The starting design is a nanobody against a phosphoesterase from Gammaproteobacteria. All structures and outcomes here are computed rather than measured, with effects on binding predicted by evaluating modelled interfaces.

Target sequence: MKVGVISDTHGLLRPEAIAALQGCAQIIHAGDIGSQDIVEQLTAIAPLHIVRGNNDMDADWATPIADHLRFDIDGWQVLLVHDIADVPALVDDNVKLVVTGHSHKPLIDWRGDTLYLNPGSAGRRRFKLPVTLAILEMNSDAIEPSLVQLVD

Starting nanobody: EVQLVESGGGVVQPGGSLRLSCAASGFTLSTLISYWYRQAAGIERELIARITFDGSTSYVDSVKGRFTISRDNSENTMYLQMNSLRAEDTGLYYCAKLYLDLRTGLMSIIWGQGTLVTVSS

Backbone model:
């Protein structure tokens, strides 16, 4: 199955991101969403797992959205938290995917059997950081991550 | 499993009123946003009204002051009161809801099947 991973939109959902997410079975948003319209637009594409980031805490519309989630996709247990600093140094052995955002820096990092993924920021370009999201190809045997550059 | 069923559509003269209902059945999930859409022949679905979990409402300009979205105390049924109906209001009216599954944290949109409103003399 194809899973989209997006973060740090900060109120901008780019047409390139919408196009890249077409055909996803699920979408994960790692926080700093920036507007309720983005939640509605992403959920219109696919079912959505989403957490708040530090910039969402004062938004009334974000009140029902959790700060952290643990959930299952295709038999793989996922931990979703906006800031990697809030992830325990030793995660539960059952967690196979840790998704974070916040830094705007894309990361694909295997720590043992556990994938640590930051999709980067899909929002406005910040200095020389890339504007990206991630696509996961998931099945019962493997997770295959890739980064997608949204703009040059 | 949540199912949405619209009712209350029909034929009405210009200037008339109708009240549409949207009933939810199945598992109880937390509803974050409820919507009414409409679709005229040959046109894409148009969002016309929404109500959020805190009761805030919004409307597309073409229905402001004529249509009112509301819900019952249980939030299992929502309504669209349509007053001062016009020929251009003719179409298939859909309800939809954005749900949050509190057990998994998953959000999804569930759609009804639609109810037909015809405004003609």
């Amino acid at each position: 199955m194809k899973v989209g991973v997006i973060s740090d939109t900060h109120g901008l959902l780019r047409p390139e991101a919408i196009a890249a997410l077409q055909g996803c079975a699920q979408i994960i948003h790692a926080g700093d969403i920036g507007s309720q319209d983005i939640v509605e637009q992403l959920t219109a594409i696919a079912p959505l797992h989403i957490v708040r980031g530090n910039n969402d805490m004062d938004a009334d519309w974000a009140t029902p959205i959790a700060d952290h989630l643990r959930f299952d996709i295709d038999g793989w247990q996922v931990l979703l938290v906006h800031d990697i600093a809030d992830v325990p140094a030793l995660v539960d052995d059952n967690v196979k995917l840790v998704v974070t955002g916040h830094s705007h820096k894309p990361l694909i990092d295997w720590r043992g059997d556990t994938l640590y993924l930051n999709p980067g920021s899909a929002g406005r370009r910040r200095f020389k950081l890339p504007v990206t999201l991630a696509i996961l190809e998931m099945n019962s045997d493997a997770i295959e991550p890739s980064l997608v550059q949204l703009v040059d | 499993e949540v199912q949405l069923v619209e009712s209350g559509g029909g034929v009405v003269q210009p200037g008339g009123s109708l009240r549409l209902s949207c009933a939810a059945s199945g598992f109880t999930l937390s509803t974050l946003i409820s919507y009414w859409y409409r679709q005229a022949a040959g046109i894409e679905r148009e969002l016309i009204a929404r109500i959020t979990f805190d009761g805030s409402t919004s409307y597309v300009d073409s229905v402001k002051g004529r249509f009112t979205i509301s819900r019952d105390n249980s939030e299992n049924t929502m309504y669209l009161q349509m007053n001062s109906l016009r020929a251009e209001d003719t179409g298939l009216y859909y309800c939809a809801k954005l749900y949050l599954d509190l057990r998994t944290g998953l959000m999804s949109i569930i759609w009804g099947q639609g109810t037909l409103v015809t405004v003609s003399s």

Numbering is sequential along each chain and follows no antibody scheme. The nanobody's Ile33 and Tyr35 (CDR1) and Arg50 (CDR2) gather around Glu40 on a target helix, while its Leu32 rests on target Pro64. In CDR3, Leu98 and Ile109 meet target Thr43, and Leu106 and Met107 lie along a target strand, where Met107 makes a backbone hydrogen bond with Leu48.

## Trial 1: T52I

T52I, in CDR2, is predicted to improve binding. Threonine and isoleucine both only graze target Gln36, so the contacts do not explain the gain. The substitution keeps a β-branched side chain while making it larger and nonpolar. This variant becomes the baseline, the best design so far, against which the next trial is compared.

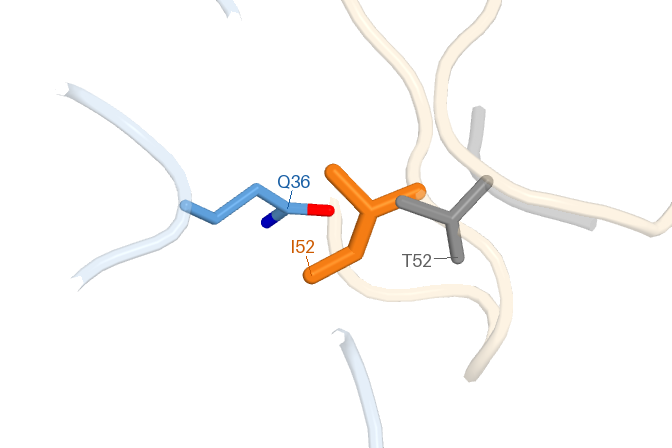
T52I beside target Gln36, with the old side chain in gray, the new one in orange and the target in blue. Throughout, dashed lines are the polar contacts of just the one model drawn; a bond that most other predictions lack is treated as absent in the text.

## Trial 2: I109L

I109L, in CDR3, is predicted to be harmless, with no clear gain either. Ile109 sits against Thr43 on the target helix, whereas leucine, which branches one carbon farther out, hardly reaches it. That suggests close contact from this position matters little. The baseline keeps Ile109.

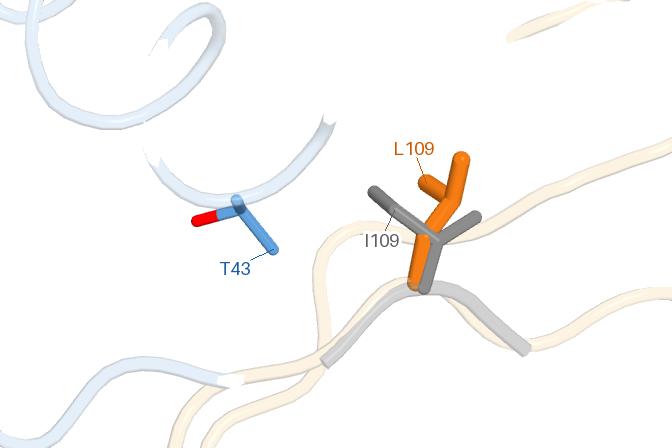
I109L next to target Thr43.

## Trial 3: Y35A/F53M/S108D

Y35A/F53M/S108D is predicted to be severely damaging. In the baseline, Tyr35 lies against target Glu40 and hydrogen-bonds to it, Phe53 in CDR2 covers target Asp60 and Trp61, and Ser108 in CDR3 skims target Thr43. The variant cannot be placed reliably, so its contacts are unknown. Removing two aromatic rings and adding a negative charge near an acidic surface could each hurt, but the effects cannot be separated. The baseline stays.

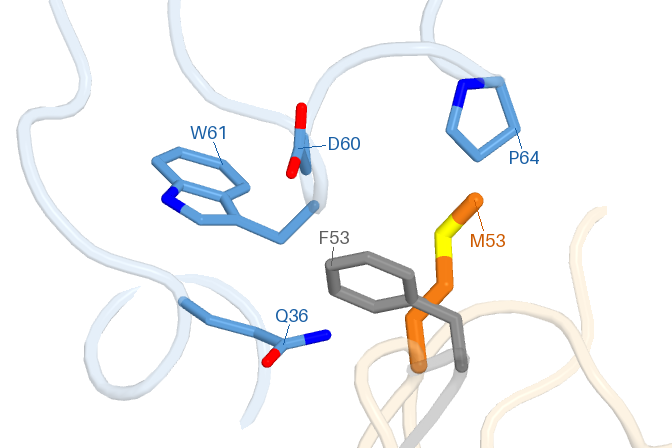
F53M with target Gln36, Asp60, Trp61 and Pro64.

## Trial 4: I33V/S108T/I109L

I33V/S108T/I109L comes out ahead in the prediction. Val33 keeps isoleucine's contacts with target Gln36 and Glu40. Thr108 settles against target Pro47, where serine had only a glancing contact with Thr43, and Leu109 again draws back from Thr43.

Threonine's extra methyl group suits a proline ring and is a plausible source of the gain, especially as I109L alone is neutral, but no variant isolates it. All three substitutions enter the baseline.

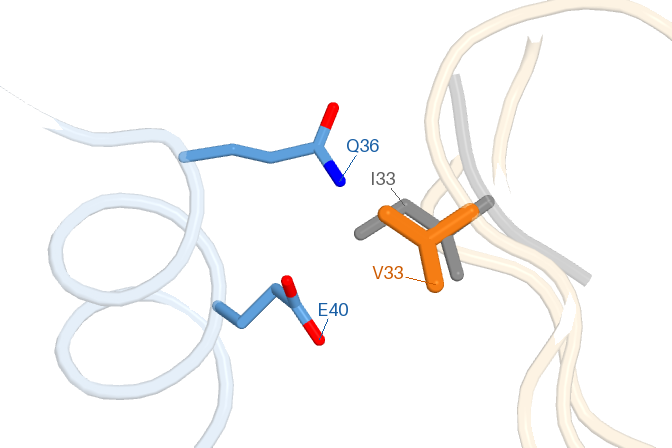
I33V with target Gln36 and Glu40.

## Trial 5: L100Q/M107L/T108S

L100Q/M107L/T108S, all in CDR3, is predicted to diminish binding sharply. Leu100 rests on target Pro64, which the polar glutamine only brushes. Leu107 keeps the backbone bond and side-chain contact with target Leu48 but exchanges Val39 for Ile50. Ser108 still reaches target Pro47, so that contact does not require threonine's methyl. The lost nonpolar contacts at 100 and 107 look like the likelier causes, and nothing is carried forward.

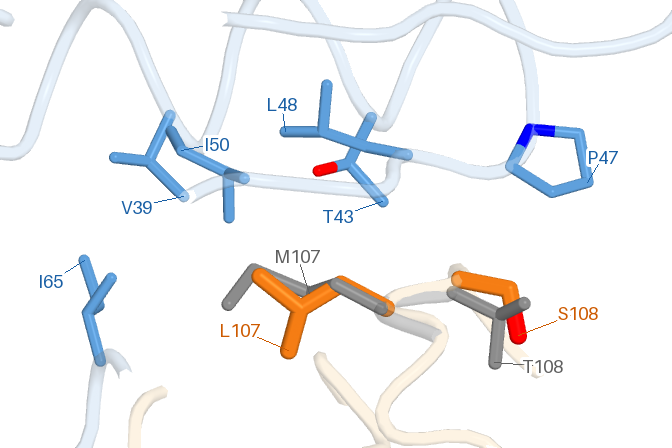
M107L and T108S among target Val39, Thr43, Pro47, Leu48, Ile50 and Ile65.

## Trial 6: Y35H

Y35H is predicted to impair binding. Histidine still hydrogen-bonds to target Glu40, but its smaller ring no longer lies against that residue, and the nanobody's Val33 loses contact with target Gln36. Tyrosine therefore seems to contribute a close fit as well as a hydrogen bond. The baseline retains it.

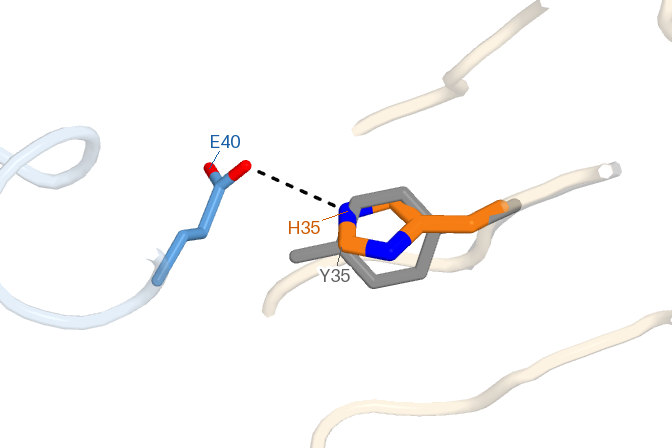
Y35H facing target Glu40.

## Trial 7: V33I/F53H/L102Q

V33I/F53H/L102Q is predicted to be advantageous. Ile33 touches target Gln36 and Glu40 as valine does, and position 102 in CDR3 stays at the fringe of target Pro64. His53 preserves phenylalanine's contacts with target Asp60 and Trp61 and adds a hydrogen bond to Asp60.

A ring that can donate a hydrogen bond suits an aspartate beside a tryptophan. That may explain the gain, although the other substitutions could contribute. All three join the baseline.

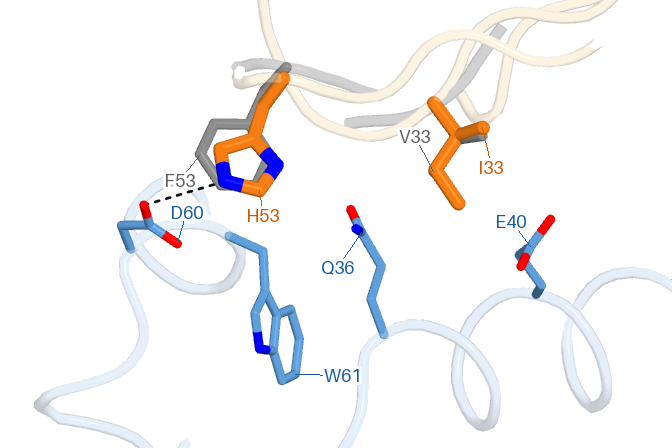
F53H and V33I with target Gln36, Glu40, Asp60 and Trp61.

## Trial 8: Y35N

Y35N comes out behind in the prediction. Like histidine, asparagine keeps the hydrogen bond to target Glu40 and gives up the close packing. Elsewhere, His53 gains a hydrogen bond to target Gln36 and Leu98 reaches target Val39 and Glu40, apparently without making up the loss. Both single substitutions at 35 point to the value of tyrosine's large ring, and Tyr35 stays.

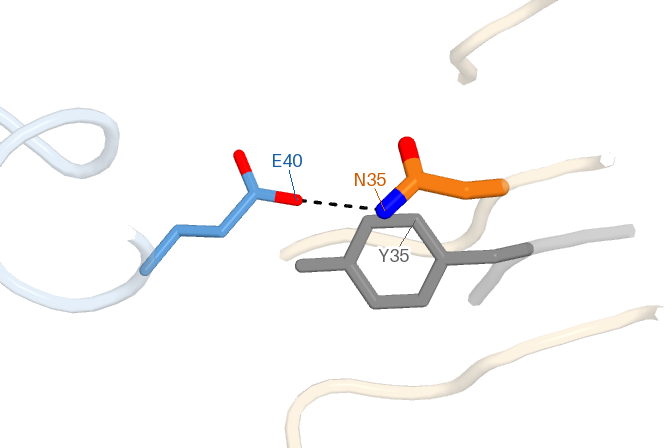
Y35N beside target Glu40.

## Trial 9: I33Q/H53L/T104F

I33Q/H53L/T104F is predicted to be very harmful. Gln33 keeps isoleucine's contacts and adds a hydrogen bond to target Gln36. In CDR3, Phe104 forms a backbone hydrogen bond to target His49, which threonine only skims, while Gly105 bonds to the backbone of target Ile50 and Met107 reaches target Thr43.

Leu53, however, loses target Asp60 entirely and scarcely meets Trp61. That loss, or the cost of stripping water from Gln33, may outweigh the added bonds. The baseline is unchanged.

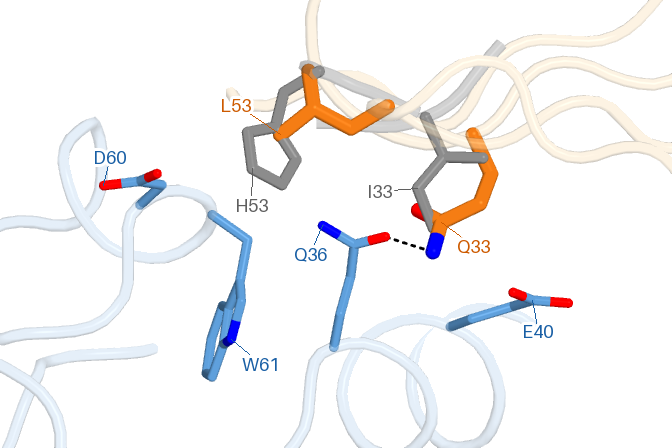
I33Q and H53L with target Gln36, Glu40, Asp60 and Trp61.

## Trial 10: G105E/M107V/T108W

G105E/M107V/T108W falls far behind in the prediction. Glu105 puts a charge against nonpolar target Leu69, where glycine sits lightly along the strand. Val107 keeps the backbone bond to target Leu48, but its short side chain meets Ile50 in place of Val39, Leu48 and Ile65. Trp108 stays on target Pro47. Meanwhile, Leu98 gains target Glu40 and Leu32 loses target Pro64. A poorly placed charge and too little bulk at 107 are both plausible causes, and the variant is dropped.

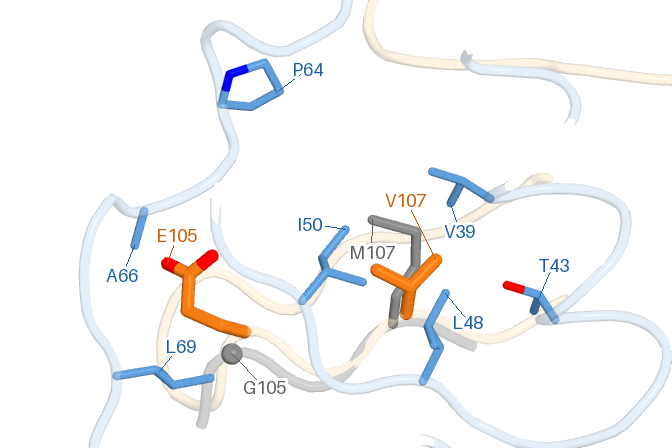
M107V and G105E with target residues including Val39, Leu48, Ile50 and Leu69.

## Trial 11: L32I/I33M/T104P

L32I/I33M/T104P is predicted to impair binding severely. In the baseline, Leu32 meets target Pro64, Ile33 meets target Gln36 and Glu40, and Thr104 lies at the edge of target His49, Leu69 and Phe71. No dependable bound arrangement emerges for the variant, so there are no new contacts to explain the result. Proline might distort CDR3, or the two CDR1 changes might spoil that loop's fit. None is kept.

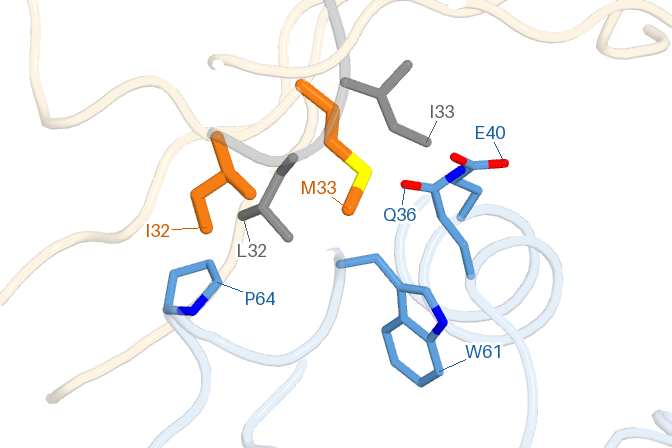
I33M and L32I with target Gln36, Glu40, Trp61 and Pro64.

## Trial 12: M107I

M107I is predicted to be tolerated, about level with the baseline. The backbone bond to target Leu48 survives, while the side-chain contacts shift from target Val39, Leu48 and Ile65 to Val39, Thr43 and Ile50. The nanobody's Leu32 also loses target Pro64, with no evident net cost.

Isoleucine keeps the Val39 contact that Leu107 and Val107 lack, which hints that it matters, though those two come with other substitutions. Met107 remains in the baseline.

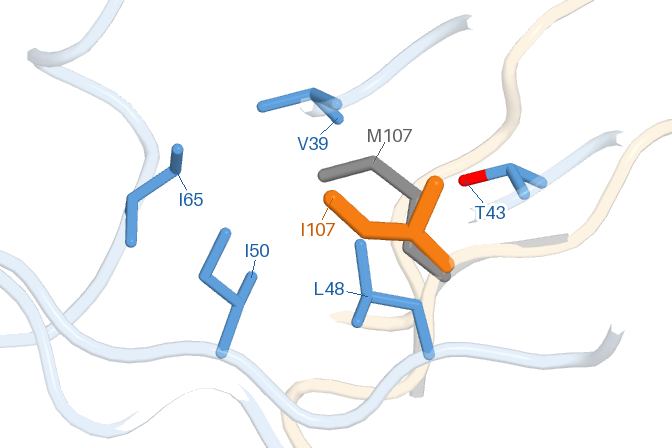
M107I among target Val39, Thr43, Leu48, Ile50 and Ile65.

## Trial 13: L106I

L106I is predicted to diminish binding. Leucine spreads across target Pro47, Leu48 and His49, whereas isoleucine holds only His49. The two side chains have the same size and similar hydrophobicity, so shape is the likely reason: branching next to the backbone seems to cover this stretch less well. Leu106 is retained.

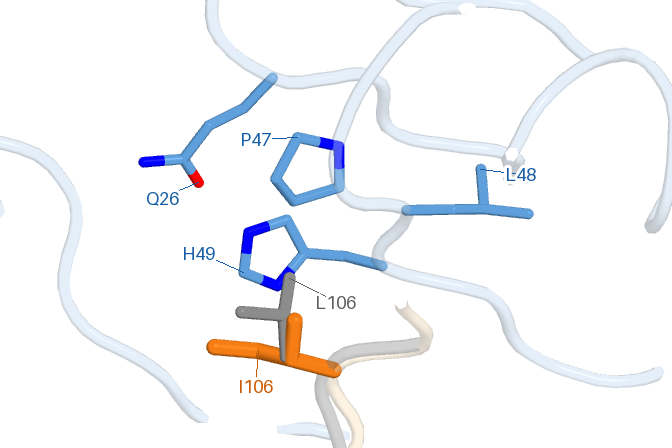
L106I with target Gln26, Pro47, Leu48 and His49.

## Trial 14: Q102S

Q102S is predicted to leave binding about the same. Glutamine makes only marginal contact with target Pro64, and serine has no lasting contact at all. This fits a position at the rim of the interface, where shortening a polar side chain costs little. The baseline keeps Gln102.

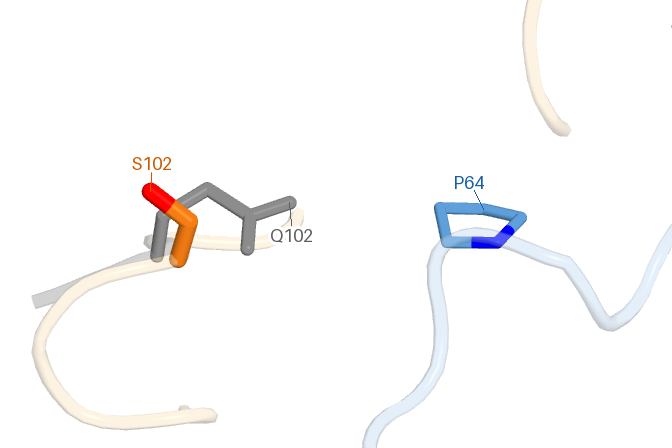
Q102S near target Pro64.

## Trial 15: I52S/L98T/T108P

I52S/L98T/T108P is predicted to be highly damaging. In the baseline, Ile52 grazes target Gln36, Leu98 leans on target Thr43 and Thr108 on target Pro47. The variant's placement is too uncertain to assign contacts. Two hydrophobic side chains become smaller and polar, and proline restricts the CDR3 backbone right after Met107, so lost packing and an altered loop are both possible. The baseline stands.

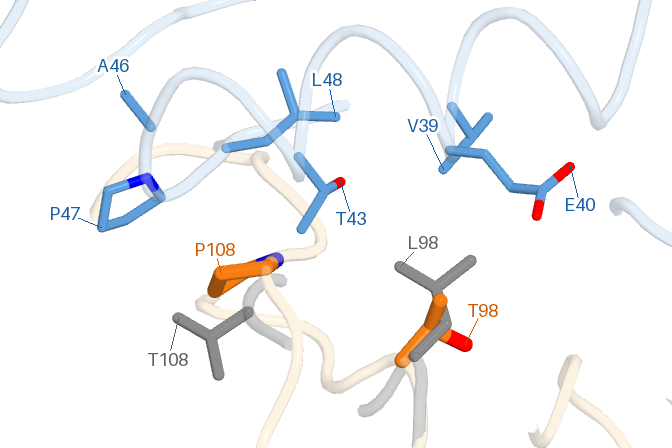
L98T and T108P, with the variant laid onto the baseline's pose, near target Val39, Glu40, Thr43, Ala46, Pro47 and Leu48.

## Trial 16: L98H/L100I/T104I

L98H/L100I/T104I comes out far behind in the prediction. His98 keeps target Thr43 and adds Glu40, and Ile100 moves from target Pro64 to Ile65. Ile104 fits more closely than threonine against target His49 and Phe71, with a backbone hydrogen bond to His49, and Gly105 bonds to the backbone of target Ile50.

These mostly added contacts do not explain the drop. Burying a polar histidine or leaving Pro64 could be costly. None of the three is carried forward.

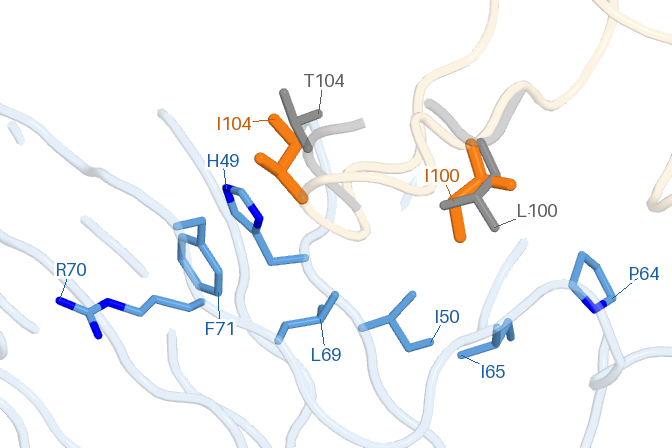
T104I and L100I with target residues including His49, Ile50, Pro64, Ile65 and Phe71.

## Trial 17: L32F/H53W/M107L

L32F/H53W/M107L is predicted to diminish binding greatly. Phe32 keeps target Pro64 and adds Ile65. Trp53 hydrogen-bonds to the backbone of target Asp60, but its ring lies on Thr63 and Pro64 instead of Asp60 and Trp61. Leu107 holds target Leu48 and gains Ile50 while losing Val39 and Ile65, and Ile33 loses target Glu40. The larger rings may displace CDR1 and CDR2, though M107L could also be responsible. The variant is not kept.

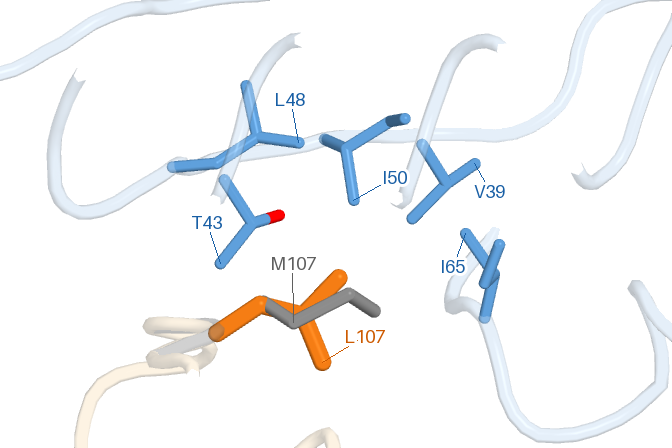
M107L among target Val39, Thr43, Leu48, Ile50 and Ile65.

## The resulting design and the target's preferences

The best design overall is the one from trial 7. It differs from the start by T52I/F53H/L102Q/S108T/I109L, is predicted to bind far better, and has a confidently modelled interface.

Final nanobody: EVQLVESGGGVVQPGGSLRLSCAASGFTLSTLISYWYRQAAGIERELIARIIHDGSTSYVDSVKGRFTISRDNSENTMYLQMNSLRAEDTGLYYCAKLYLDQRTGLMTLIWGQGTLVTVSS

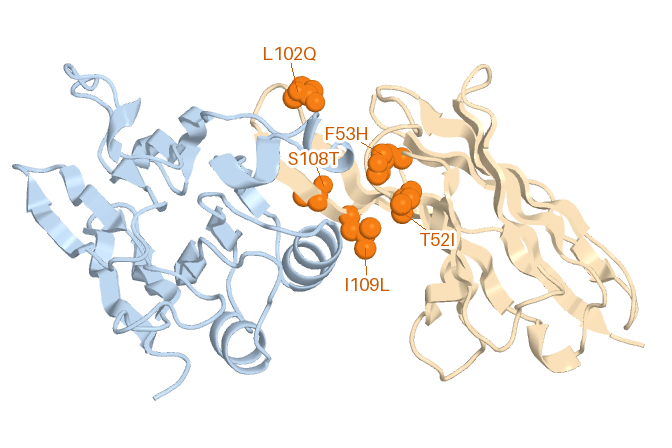
The whole final complex, with the target in pale blue, the nanobody in pale orange and the side chains that differ from the start as orange spheres.

At the target's acidic helix, the predictions favor polar bonds backed by close packing. Tyr35 supplies both at target Glu40, with isoleucine or valine nearby at nanobody position 33. Arg50 forms salt bridges with target Asp37 and Glu40, although no trial tests it. In CDR2, the favored design also has isoleucine at 52 and a compact, hydrogen-bonding histidine ring at 53, facing target Asp60 and Trp61.

In CDR3, the predictions favor nonpolar side chains of particular shapes: leucine at 106 along the target strand, and methionine or isoleucine at 107, reaching target Val39 while the backbone bonds to Leu48. Leu98, Leu100 and Thr108 cover target Thr43, Pro64 and Pro47 respectively, though support for them comes only from combined substitutions. Positions 102 and 109 accept the conservative changes tried.

The clearest things to avoid are smaller side chains at 35 and isoleucine at 106. More tentatively, the predictions disfavor polar residues at 98 and 100, prolines at 104 and 108, acidic residues at 105 and 108, and changes that pull position 53 away from target Asp60 and Trp61, even when the variant gains contacts elsewhere.